The target was small ribosomal subunit protein bS16c from Cyanophora paradoxa.

Target sequence: MVKLRLKRYGRKGQVTYRIVAMNNLSRRDGKAIEELGFYNPRTNESSLNIANIKRRIEQGAQPTNTVRYILAKANIL

Starting nanobody, numbered sequentially along the chain: QVQLVESGGGVVQPGRSLRLSCAASGFAESTIWEGWYRQAPGKQRELVASILLFVNTDNYADSVKGRFTISRDNSKNTMYLQMNSLKPEDTAVYYCAKDVLDRDLEVDEYWGQGTQVTVSS

All structures and outcomes described here were computed rather than measured, and remain plausible but untested predictions.

## Candidate 1

Three binder mutations came together: tryptophan 33 to tyrosine, asparagine 56 to leucine and aspartate 102 to tyrosine. Trp33 had rested against target Lys73, while Asn56 and the Asp102 backbone hydrogen-bonded to target Asn44 and Arg8, respectively.

The modelled interface deteriorated, so the starting design remained the template, the best design so far. Tyr33 still met target Lys73, but both hydrogen bonds disappeared, a possible cause of the decline.

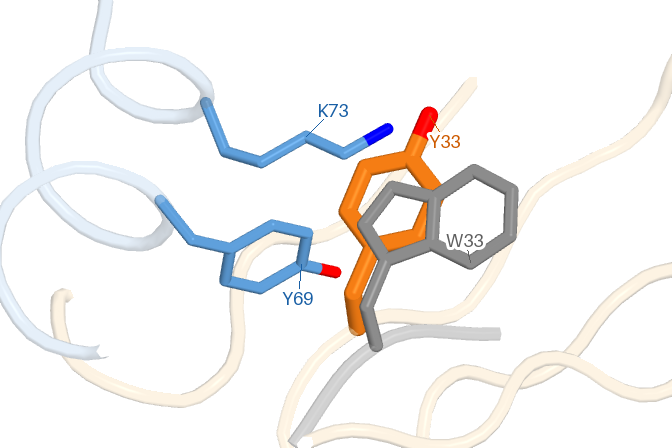
Tryptophan 33 to tyrosine beside target Tyr69 and Lys73, with the old side chain gray, the new one orange and target residues blue. Throughout, dashed lines are the polar contacts of just the one model drawn; some don't hold up in repeat predictions, and the text doesn't count them.

## Candidate 2

This candidate changed glutamate 29 to glycine, tryptophan 33 to tyrosine and phenylalanine 54 to isoleucine. Glu29 had contacted target Gly13, Val15, Tyr17 and Pro41. Phe54 had occupied a largely hydrophobic target patch including Leu6, Ile19, Tyr39, Leu48 and Ile70.

The modelled interface held level, and the template stayed. Gly29 made no lasting contact and Ile54 reached only target Tyr39 and Ile70, suggesting that the wider contacts were dispensable.

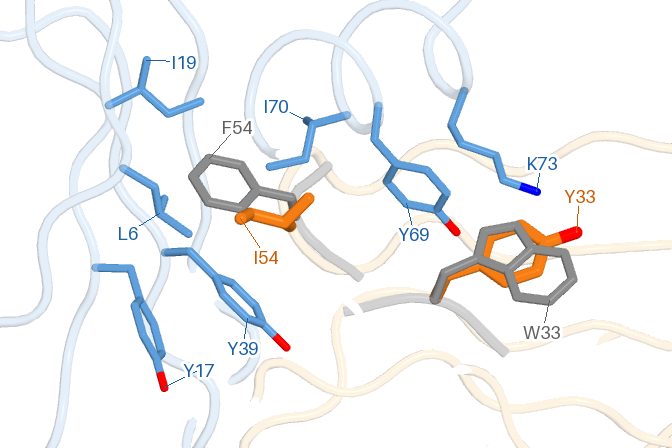
Phenylalanine 54 to isoleucine and tryptophan 33 to tyrosine, with target Tyr39, Ile70 and Lys73.

## Candidate 3

The mutations were tryptophan 33 to glutamate, asparagine 56 to glutamine and aspartate 99 to alanine. The old residues had touched target Lys73, Asn44 and Tyr69, respectively.

With the modelled interface about as good as before, none was kept. Glu33 formed a salt bridge with target Lys73 and a hydrogen bond to target Tyr69, perhaps offsetting the bond lost with Asp99.

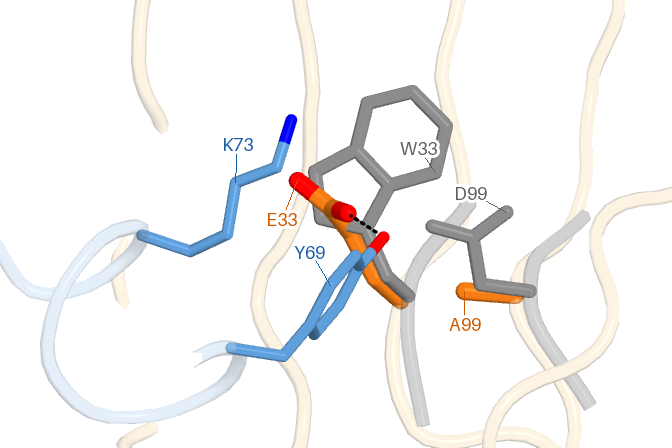
Tryptophan 33 to glutamate and aspartate 99 to alanine, with target Tyr69 and Lys73.

## Candidate 4

Next came phenylalanine 54 to tyrosine in the hydrophobic patch, asparagine 56 to glutamate beside target Asn44, and valine 107 to phenylalanine against target Tyr69.

The modelled interface deteriorated sharply, and the candidate was dropped. The binder could not be placed reliably, leaving no contacts to interpret. A buried hydroxyl, an added charge or a crowded ring could each have contributed.

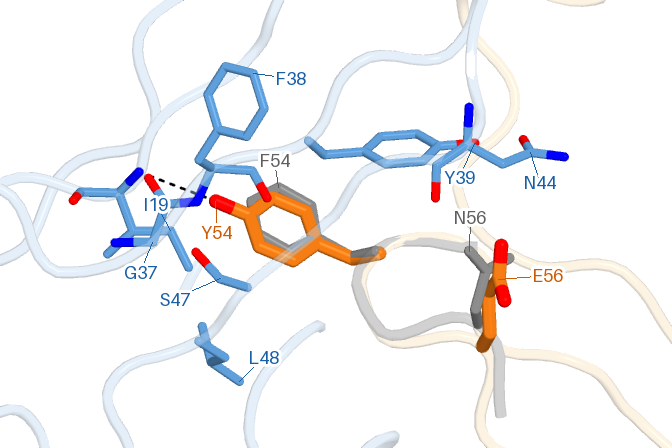
Phenylalanine 54 to tyrosine and asparagine 56 to glutamate, with target Ile19, Tyr39, Asn44 and Leu48.

## Candidate 5

Serine 30 to proline was combined with leucine 53 to methionine, aspartate 102 to asparagine and arginine 103 to proline. Leu53 had lain against target Tyr39, and the others near target Arg8.

The modelled interface neither improved nor deteriorated, so the template stood. Pro30 met target Tyr17 and Pro41, and the Met53 and Pro103 backbones hydrogen-bonded to target Ser46 and Arg8. These bonds replaced ones from binder positions 54 and 102, probably an even trade.

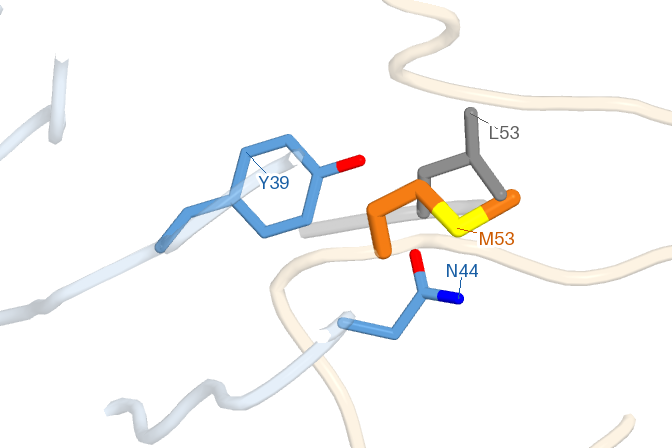
Leucine 53 to methionine, with target Tyr39 and Asn44.

## Candidate 6

Tryptophan 33 to tyrosine, at target Lys73, accompanied arginine 103 to glutamate, aspartate 108 to glutamate and glutamate 109 to aspartate. Arg103 had only grazed target Arg8, and the two acidic residues had no stable partner.

This set was discarded because the modelled interface deteriorated. Contacts at the mutated positions were unchanged and did not explain why.

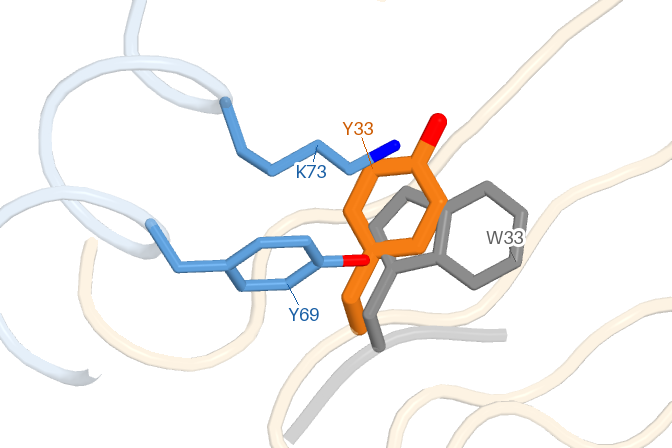
Tryptophan 33 to tyrosine, with target Tyr69 and Lys73.

## Candidate 7

The binder received serine 30 to tryptophan, threonine 31 to isoleucine and leucine 53 to isoleucine. Ser30 had brushed target Arg8 and Tyr17, while the other two bordered target Tyr39.

A deterioration of the modelled interface left the template in place. Trp30 leaned on target Arg8, but binder Phe54 and Asn56 lost their hydrogen bonds to target Ser46 and Asn44. Added bulk or branching may have shifted their loop.

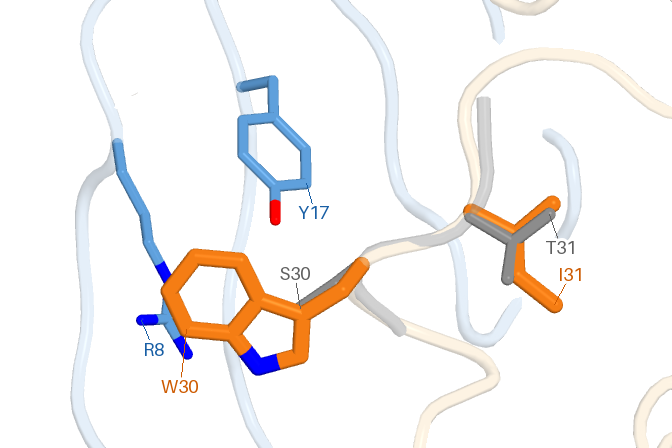
Serine 30 to tryptophan and threonine 31 to isoleucine, with target Arg8 and Tyr17.

## Candidate 8

This candidate carried glutamate 29 to leucine, tryptophan 33 to tyrosine, asparagine 56 to aspartate and aspartate 99 to alanine. The old residues' target partners included Tyr17, Lys73, Asn44 and Tyr69, respectively.

The modelled interface fared much the same, and nothing was carried forward. Leu29 lost touch with the target and Asp56 nearly did, but a new hydrogen bond from binder Tyr37 to target Lys73 may have compensated.

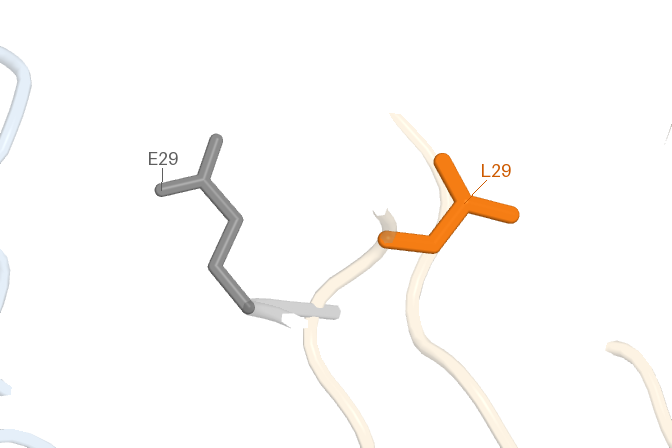
Glutamate 29 to leucine, with the old binder overlaid on the new pose and no target residue near enough to draw.

## Candidate 9

The mutations were tryptophan 33 to glutamine, leucine 52 to lysine, arginine 103 to glutamate and leucine 105 to glutamate. Leu52 had joined Trp33 against target Lys73 and also touched target Ala74. Leu105 had lain along target Leu6, Lys7 and Arg8.

The modelled interface deteriorated severely, and the candidate was set aside. No dependable arrangement of the complex emerged. Replacing two packing leucines with charged residues, which are costly to remove from water, was a plausible cause, though neither was tested alone.

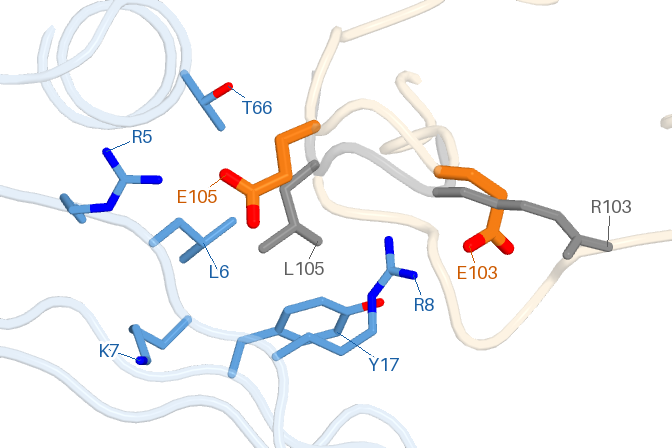
Leucine 105 to glutamate and arginine 103 to glutamate, with target Leu6, Lys7, Arg8 and Thr66.

## Candidate 10

Tryptophan 33 to tyrosine, arginine 103 to glutamate and glutamate 109 to aspartate were tried together. Of the old residues, only Trp33 had a firm contact, with target Lys73.

No net change in the modelled interface followed, and the template stayed. Tyr33 preserved that contact. Candidate 6 differed only in having Glu108, which implicated that residue in the earlier decline, although it made no steady contact.

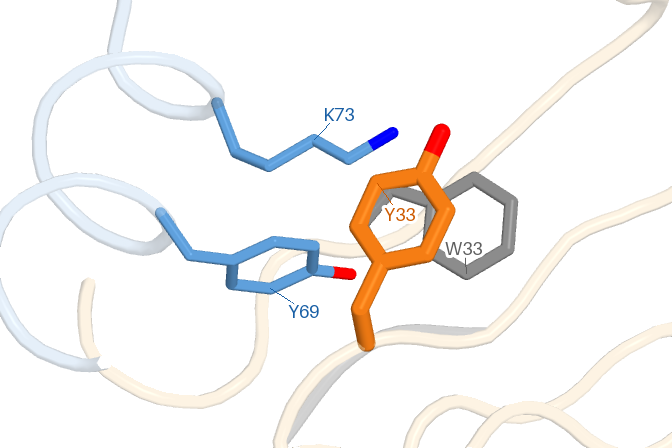
Tryptophan 33 to tyrosine, with target Tyr69 and Lys73.

## Candidate 11

Glutamate 29 to aspartate joined tryptophan 33 to tyrosine and aspartate 99 to alanine, at positions touching target Tyr17, Lys73 and Tyr69, respectively.

The modelled interface was comparable to that of the template, which was retained. Asp29 disengaged, while Tyr33 and Ala99 kept their packing. New contacts from binder Ile32 to target Tyr39 and Ile70 perhaps balanced the lost hydrogen bonds.

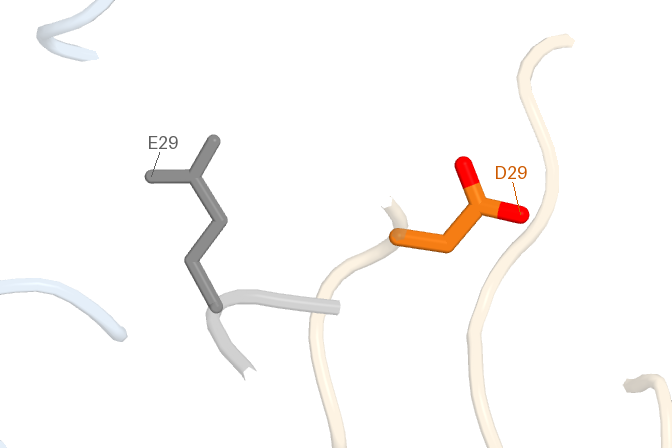
Glutamate 29 to aspartate, with the old binder overlaid on the new pose and no target residue near enough to draw.

## Candidate 12

This candidate changed leucine 53 to methionine, valine 55 to glycine and arginine 103 to proline. The old side chains had touched target Tyr39, Leu48 and, faintly, Arg8.

The modelled interface improved, and all three mutations entered the template. The Met53 and Gly55 backbones hydrogen-bonded to target Ser46, replacing the bond from Phe54, and the Pro103 backbone bonded to target Arg8. Glycine permits backbone shapes that valine resists and may have helped the loop settle. Met53 and Pro103 had brought no gain in candidate 5, but other differences prevented crediting Gly55 alone.

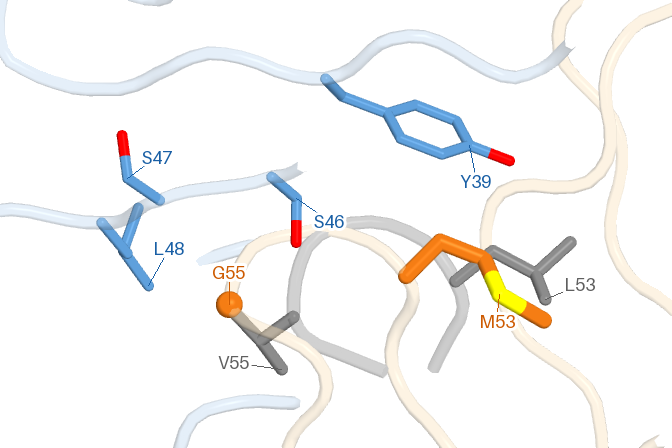
Leucine 53 to methionine and valine 55 to glycine, with target Tyr39, Ser46 and Leu48.

## Candidate 13

The new template received methionine 53 to leucine, glycine 55 to leucine, proline 103 to glutamate and aspartate 108 to glutamate. The first three positions had supplied the backbone bonds to target Ser46 and Arg8.

The modelled interface held steady, and the mutations were not adopted. Those bonds vanished, but Leu55 reached target Leu48 and Ala74, and binder Glu29 regained contacts. Other interactions could apparently stand in for the backbone bonds.

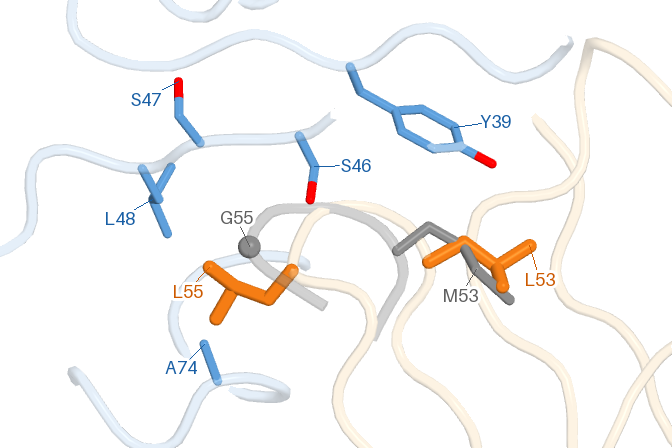
Glycine 55 to leucine and methionine 53 to leucine, with target Tyr39, Ser46, Leu48 and Ala74.

## Candidate 14

Tryptophan 33 to tyrosine came with threonine 57 to isoleucine and proline 103 to glutamate. Thr57 had lacked a regular partner, whereas Trp33 and Pro103 met target Lys73 and Arg8.

The modelled interface showed no clear difference, leaving the template unchanged. Both contacts survived, and Ile57 reached target Ala74. Binder Ser30 lost its hold on target Tyr17 and Pro41, possibly cancelling any benefit.

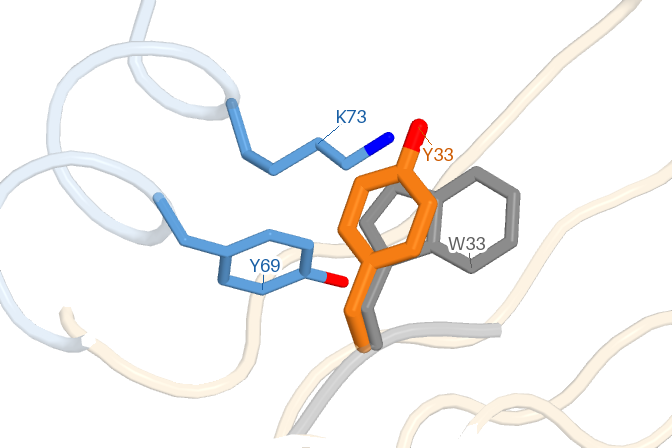
Tryptophan 33 to tyrosine, with target Tyr69 and Lys73.

## Candidate 15

The mutations were glutamate 29 to aspartate, serine 30 to proline and aspartate 102 to asparagine. In the template, Glu29 had no consistent contact, Ser30 touched target Tyr17 and Pro41, and Asp102 skimmed target Arg8.

An improvement in the modelled interface made this candidate the template. Pro30 kept serine's packing without its hydrogen bond to target Tyr17, so the contacts offered little explanation. Proline may have stiffened the loop, though candidate 5 suggested that any benefit depended on the surrounding sequence.

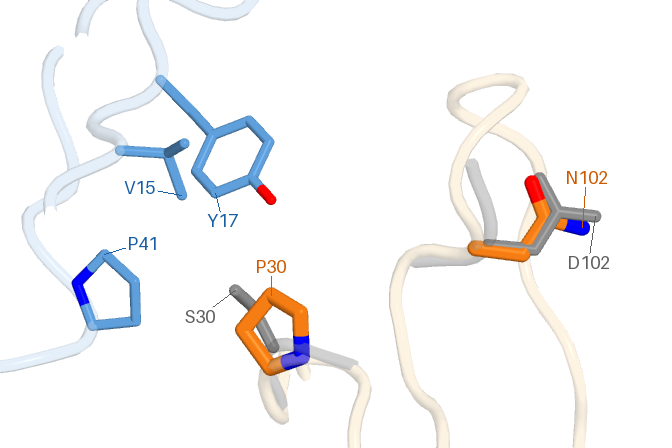
Serine 30 to proline and aspartate 102 to asparagine, with target Val15, Tyr17 and Pro41.

## Candidate 16

This candidate combined tryptophan 33 to tyrosine, phenylalanine 54 to isoleucine, threonine 57 to isoleucine and aspartate 99 to alanine. Trp33 and Asp99 had contacted target Lys73 and Tyr69, Phe54 had spanned the hydrophobic patch, and Thr57 had just reached target Ala74 and Asn75.

The modelled interface improved slightly, and all four were kept. Ile54 sat against target Tyr39 and Ile70, and Ile57 against target Ala74. Binder Tyr37 and Asn56 gained hydrogen bonds to target Lys73 and Ser46. Together, the additions may have narrowly outweighed the lost contacts.

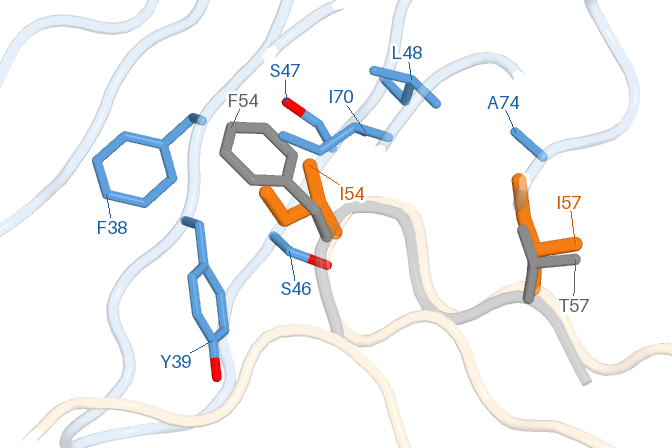
Phenylalanine 54 to isoleucine and threonine 57 to isoleucine, with target Tyr39, Ile70 and Ala74.

## What the predictions favored

Candidate 16 was the best design overall. It also carried the mutations of candidates 12 and 15, and its confidently modelled interface was greatly improved over the start.

Final sequence: QVQLVESGGGVVQPGRSLRLSCAASGFADPTIYEGWYRQAPGKQRELVASILMIGNIDNYADSVKGRFTISRDNSKNTMYLQMNSLKPEDTAVYYCAKAVLNPDLEVDEYWGQGTQVTVSS

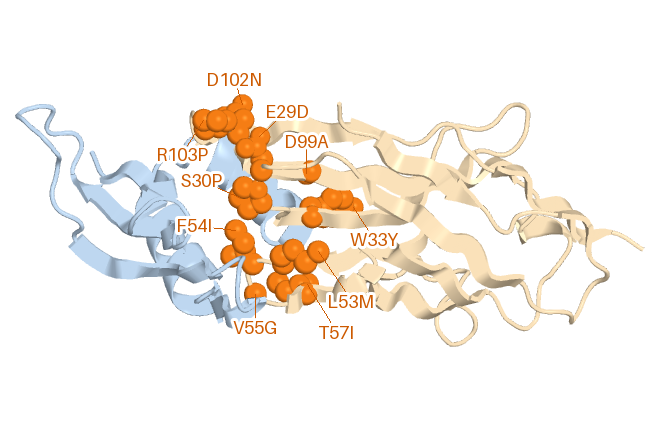
The final complex, with the target pale blue, the binder pale orange and side chains that differ from the start as orange spheres.

The predictions favored nonpolar side chains at binder positions 52, 53, 54 and 57, covering target Tyr39 and the helix bearing Ile70 and Ala74. Binder Leu101 and Leu105 covered target Leu6 and Tyr17, while binder Ile32, Ala99 and Val107 surrounded target Tyr69. The preferred loops placed Pro30 against target Tyr17 and Pro41, and offered backbone hydrogen bonds from Met53 and Gly55 to target Ser46 and from Pro103 to target Arg8.

Binder position 29 tolerated varied residues, position 33 accepted tryptophan, tyrosine or glutamate against target Lys73, and position 54 accepted phenylalanine or isoleucine. Although the evidence came from combined mutations, the predictions most strongly favored avoiding charges at binder positions 52 and 105, and tyrosine at 54 together with glutamate at 56 and phenylalanine at 107.